# Fitting a helical minibinder to an NTF2 family protein

A surface that mixes greasy and polar groups is an awkward thing to bind. A partner can gain by covering the hydrocarbon, but every polar group it buries along the way loses its water and needs a new hydrogen bond. Our target, a nuclear transport factor 2 (NTF2) family protein from Bacillaceae, poses this problem on a set of strands and their neighboring loops, where methionines and isoleucines lie among serines, threonines and asparagines.

The target sequence is: MKWKTTLGILFTSVFLLAACGNNDKADKSTPKTTEKQTETATSNNTVKTDKPSLKEVKNIPADEKKALLAVTNQYIKAFNEKNLDAYMATISKNPSSFKYEEEKAYTKKVFETMNIIMKPLKIAVIGYKTGNANVYLELKTIVTEKGEHAVRTTRQINTYQKEDGNWKLTSIMAMETK

The starting binder, a helical protein of 78 residues, is: MASIDALVEKVEKAYERSGSEELAKVLRDLKTAKMWMENFFLEYKPEAAEEFERLRSIYTNEEAKELIDEILEYIRSA

Every structure here is predicted, and every outcome comes from comparing modelled interfaces, with nothing measured in the lab. At each step, one or two mutations are made to the baseline, the highest-ranking design up to that point.

## Helix 2 and its contacts with helix 3 residues alongside

The first step pairs E21->L in the binder's helix 2 with P46->K in helix 3. E21 only grazes the target's I9 and T12, and P46 has no lasting contact. The pair ranks higher and becomes the baseline. L21 now rests against the target's G8 and I9, while K46 stays clear of the target. The binder's E43 also picks up the target's S53, and its R28 loses a salt bridge to the target's E103. Leucine plausibly suits an isoleucine neighbor better than a charged glutamate does, though the two mutations share the credit.

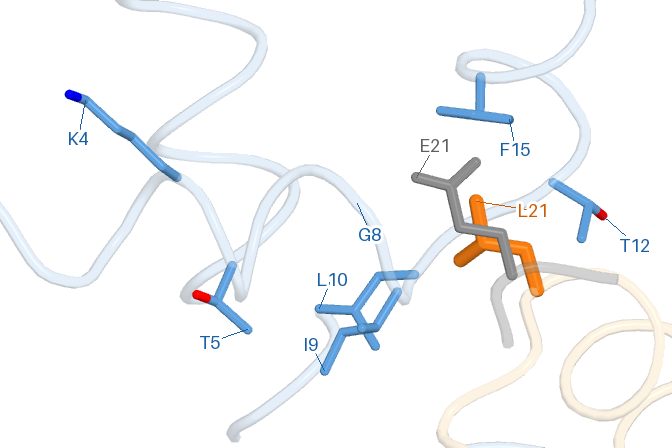
E21->L near the target's G8, I9 and T12, with the old side chain in gray, the new one in orange and target residues in blue. The close-ups each come from a single predicted structure, whose polar contacts are dashed; the text counts only contacts that most of the models share.

Next come W36->S and E51->F. The binder's W36 lies on the target's I157 and M173 and hydrogen bonds to T159, while its E51 leans on the target's M173 and M175. This variant ranks far lower, and the model cannot place it with confidence, so there are no new contacts to read. Serine is much too small to cover what tryptophan covers, which makes it the natural suspect, but the phenylalanine may contribute too.

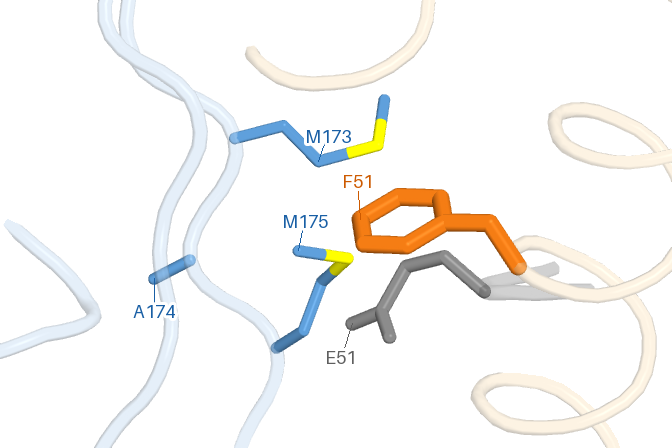
E51->F beside the target's M173, A174 and M175, with the variant laid onto the earlier design's pose.

A33->F enlarges a helix 2 residue that makes no consistent contact with the target. It ranks higher and is kept. The new ring only brushes the target's M173, but the binder shifts, its N39 gains a hydrogen bond to the target's N132, and its E43 leaves the target's S53. The benefit may come from how the helix sits, since the ring's own contact explains little.

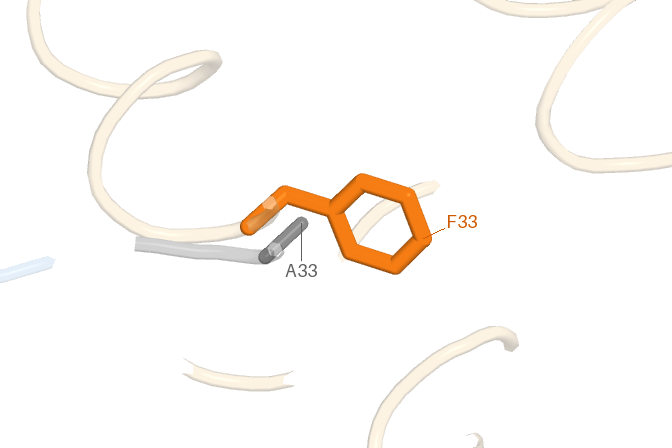
A33->F on the binder, with no target residue close enough to be drawn.

## The connecting loop and the residues on either side

F40->E changes the loop between the binder's helices 2 and 3, where F40 spreads across the target's G127, Y128, K129, N132, A133 and N134. Giving up all that contact yields a design that ranks higher, and it becomes the baseline. E40 hardly reaches the target's K129, and the binder's N39 loses a backbone hydrogen bond to that lysine. In the shifted pose, however, the binder's F41 settles onto the target's G127 and Y128, and its W36 hydrogen bonds to the target's N134. One reading is that this patch is better served by a single ring, with F41 taking over.

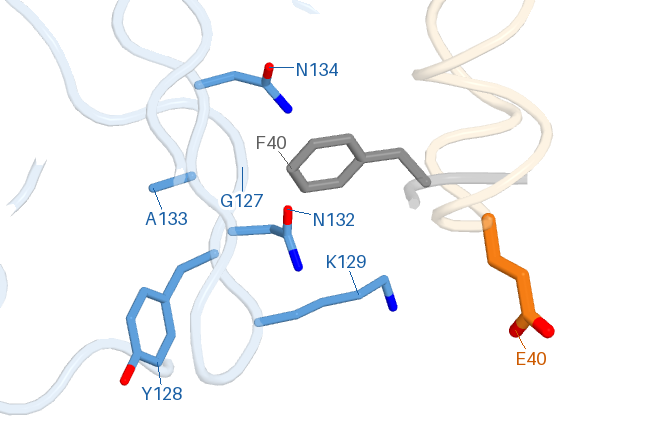
F40->E beside the target's G127, Y128, K129, N132, A133 and N134.

M35->E and E47->T arrive together. In helix 2, M35 sits against three target hydroxyl residues, T159, T170 and S171. In helix 3, E47 forms a salt bridge with the target's K51, hydrogen bonds to S53 and touches L54. The double mutant ranks higher, and both mutations carry forward. E35 hydrogen bonds to the target's S96, T170 and S171 while staying against T159, whereas T47 merely skims the target's I157 and M175. The pose moves, costing the binder its W36 bond to N134 and an E43 contact with S53. A carboxylate can accept hydrogen bonds from a cluster of hydroxyls far better than methionine can, so E35 is the likelier source of the gain, although it is never tested alone.

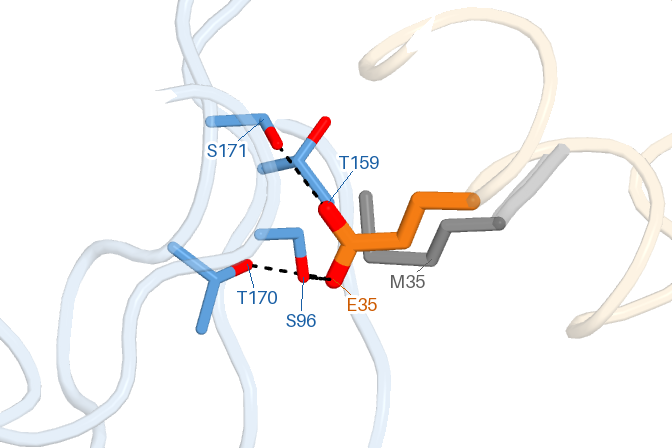
M35->E among the target's S96, T159, T170 and S171.

## The rim and the two sides of the site

Y59->F removes a hydroxyl from a binder loop residue with no regular target contact. The ranking is essentially unchanged, and the baseline keeps its tyrosine. The pose shifts, but F59 finds no partner either, so the hydroxyl seems to matter little to the interface.

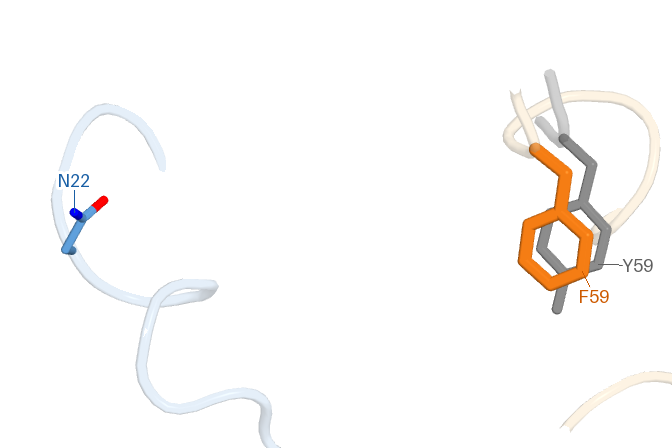
Y59->F, shown with the target's N22.

The next step combines D29->R and F41->H. The binder's D29 rests on the target's M173, and its F41 covers the target's G127, Y128, K129, N132 and N134. The result ranks far lower. R29 touches the target's M173 and A174, while H41 keeps K129 and hydrogen bonds to N132 and N134 but lets go of G127 and Y128. As the pose shifts, the binder's K25 also loses its hydrogen bond to the backbone of the target's A174. Either the reduced ring coverage or the loss of aspartate could be responsible, and the new hydrogen bonds evidently do not compensate.

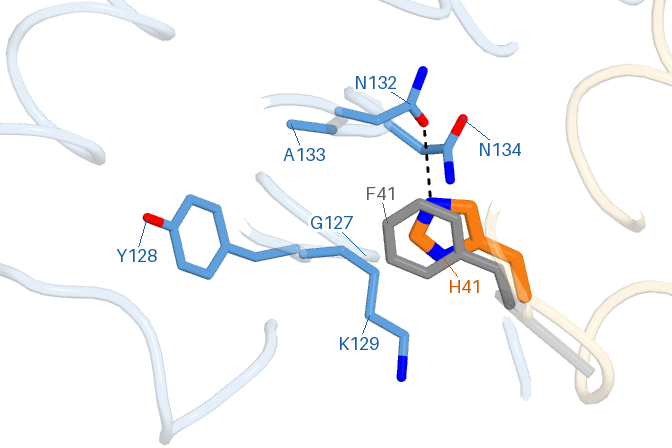
F41->H against the target's G127, Y128, K129, N132, A133 and N134.

## Helix 2 near the target's F98, and outlying positions

R28->E reverses the charge of a binder residue that lies against the target's F98. On its own, this mutation ranks far lower. The binder moves, and E28 is left with only a faint contact to the target's S97. Arginine's long chain and flat, positive tip suit an aromatic ring, and the shorter, negative glutamate probably cannot stand in for them.

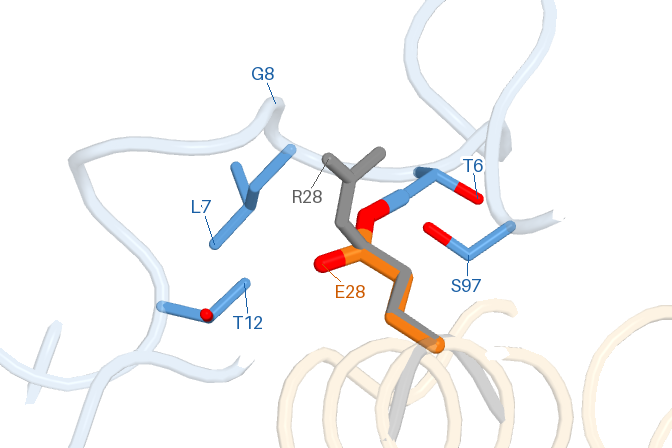
R28->E near the target's T6, L7, G8, T12 and S97, with the old binder laid onto the new pose.

S20->Y with R28->Q puts a neutral residue in place of the arginine on the target's F98 and enlarges a binder loop serine that has no stable contact. Here too the design ranks far lower. Y20 finds no partner, and Q28 just grazes the target's T12, S97, F98 and I172. The shifted binder loses the K25 bond to the target's A174, the E35 packing against S96 and the F41 contact with N132. This fits the idea that arginine helps hold the helix in place, though the tyrosine may share the blame.

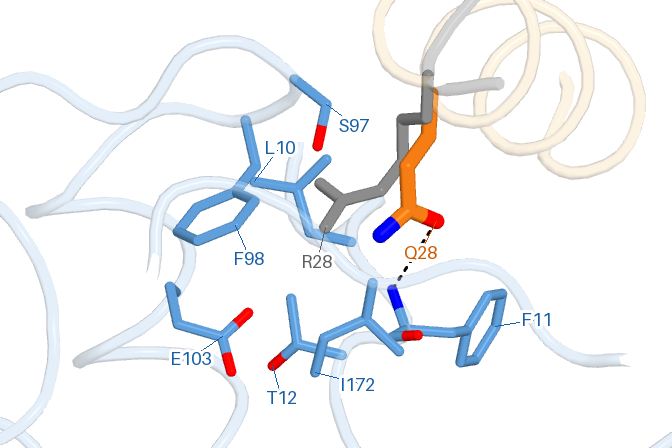
R28->Q near the target's T12, S97, F98, E103 and I172.

S20->Y appears again, now with E50->I. The binder's S20 is not engaged with the target, while E50, in helix 3, rests on the target's P52. The pair ranks far lower, with no reliable pose. Isoleucine might look like a reasonable neighbor for proline, but without a trustworthy structure or a test of either mutation alone, the cause stays open.

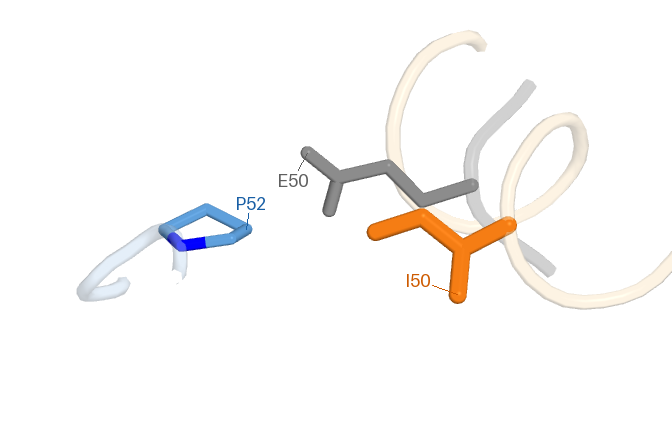
E50->I beside the target's P52, with the variant laid onto the earlier design's pose.

R28->T tries a short, branched side chain in place of the binder arginine that covers the target's F98. It ranks lower, though less severely than the other changes here. T28 makes only glancing contact with the target's S97 and I172, and the binder's E50 gains a contact with the target's K51. None of the three replacements sits firmly on F98, which suggests that arginine's reach and shape matter and that avoiding a negative charge is not enough.

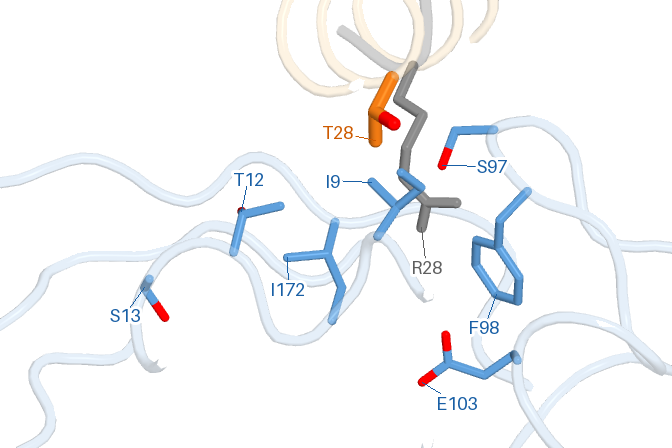
R28->T near the target's T12, S97, F98, E103 and I172.

## Helix 3 and the strand face

I58->Y alters a position in the binder's helix 3 that has no persistent contact with the target. The design ranks about level with the baseline and is not adopted. Although the pose shifts, Y58 remains unengaged, so the larger side chain apparently adds nothing to the interface.

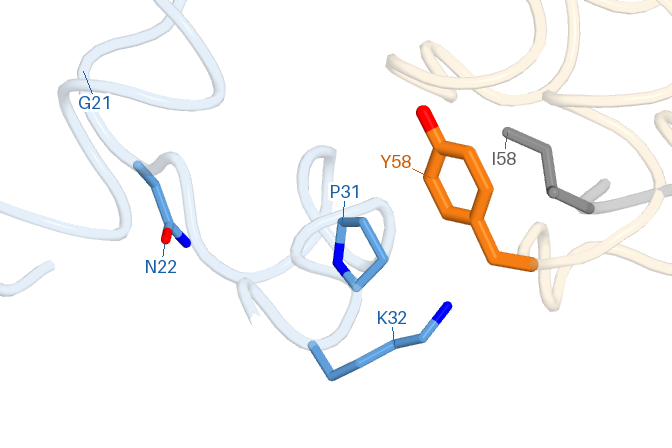
I58->Y, shown with the target's G21, N22, P31 and K32.

Y44->L replaces a well-connected binder residue, which hydrogen bonds to the backbone of the target's I126 and G127 and presses on I126 and N134. The leucine version ranks higher and takes over as the baseline. L44 only lightly touches the target's S53, I126, N134 and I157, but the binder's W36 regains its hydrogen bond to N134. The smaller residue may leave room for that asparagine to meet the tryptophan. As with F40, a residue with many contacts need not be the one that serves the whole interface best.

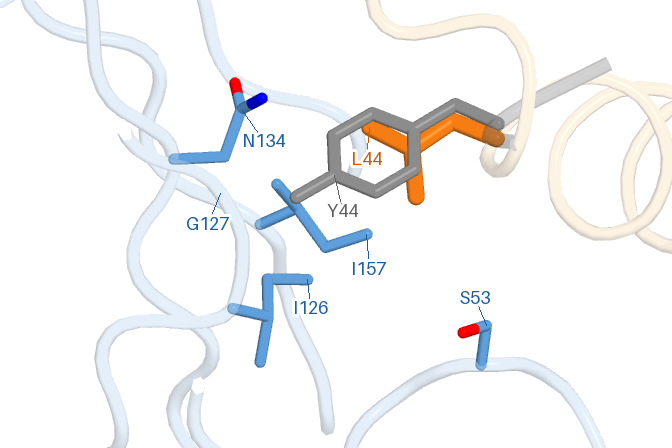
Y44->L near the target's S53, I126, G127, N134 and I157.

R54->Y swaps out a binder arginine that lies along the target's E176 and forms a salt bridge with it. The ranking holds steady, so R54 stays. In the shifted pose, Y54 rests on the target's E176 and T177, and the binder's E51 gains a hydrogen bond to the E176 backbone. These contacts seem to roughly offset the lost salt bridge.

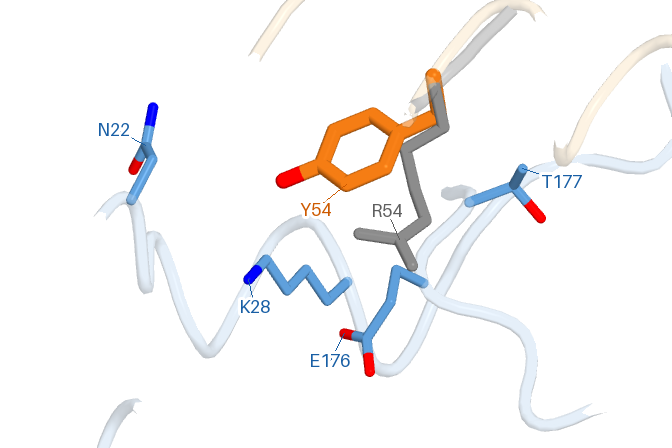
R54->Y near the target's E176 and T177, with the old binder laid onto the new pose.

D29->V gives the binder a hydrophobic side chain where its aspartate meets the target's M173. It ranks far lower. The binder adopts a different pose, with V29 on the target's M175 instead. Both valine and the earlier arginine remove the negative charge, so the aspartate may help position helix 2, perhaps by steadying the binder's K25 one turn away. Its contact with methionine does not by itself explain the preference.

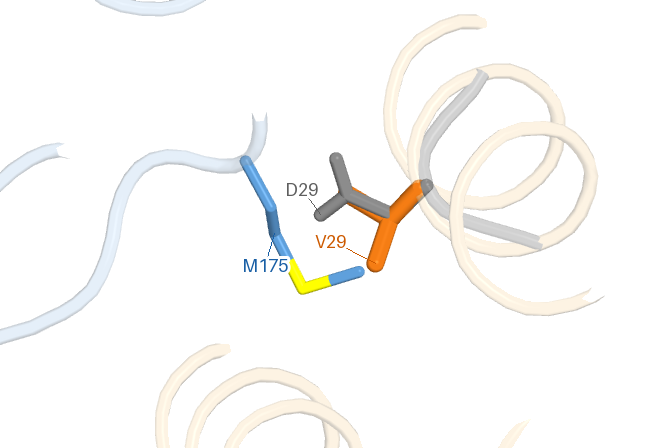
D29->V with the target's M175, the old binder laid onto the new pose.

## The whole interface

The best design is the baseline reached with Y44->L. It carries E21->L, A33->F, M35->E, F40->E, Y44->L, P46->K and E47->T, ranks far higher than the start, and has a confidently predicted interface.

Its sequence is: MASIDALVEKVEKAYERSGSLELAKVLRDLKTFKEWMENEFLELKKTAAEEFERLRSIYTNEEAKELIDEILEYIRSA

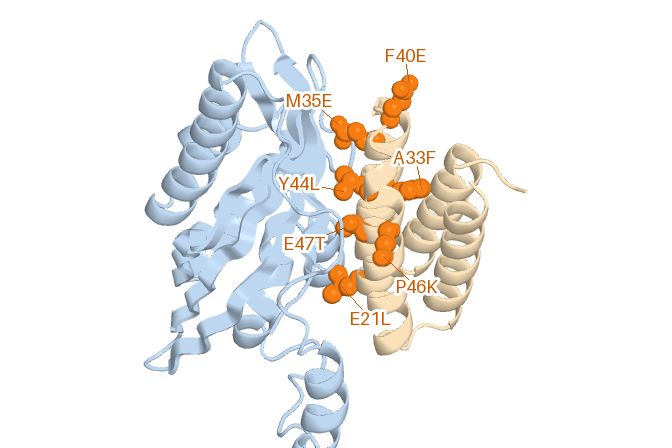
The whole final complex, with the target in pale blue, the binder in pale orange and side chains that differ from the start as orange spheres.

## What this target wants

The predictions favor a binder whose helix 2 carries most of the interface. They call for arginine at binder position 28, lying on the target's F98 and hydrogen bonding to the I172 backbone, and for aspartate at 29, beside the target's M173. These two have the clearest support, because single mutations at each rank lower. Nearby, the binder's K25 bonds to the target's A174 backbone, and its T32 rests on S171 and M173.

Further along, the modelled interface matches each patch's chemistry. The binder's E35 meets the target's hydroxyl cluster of S96, T170 and S171. Its W36 covers the target's I157 and M173 while bonding to N134 and T159, and its F41 lies across the stretch from G127 to N134. The evidence for these three comes from their contacts and from paired mutations, so it is less direct.

Around that core, the predictions prefer phenylalanine at binder position 33, glutamate over a second ring at 40, and leucine over tyrosine at 44. The binder's E50 and E51, against the target's P52 and methionines, are safest left alone, while positions 54, 58 and 59 tolerate the swaps tried. The changes to avoid are shortening R28, replacing D29 and, more tentatively, trading W36 or F41 for a smaller, more polar residue.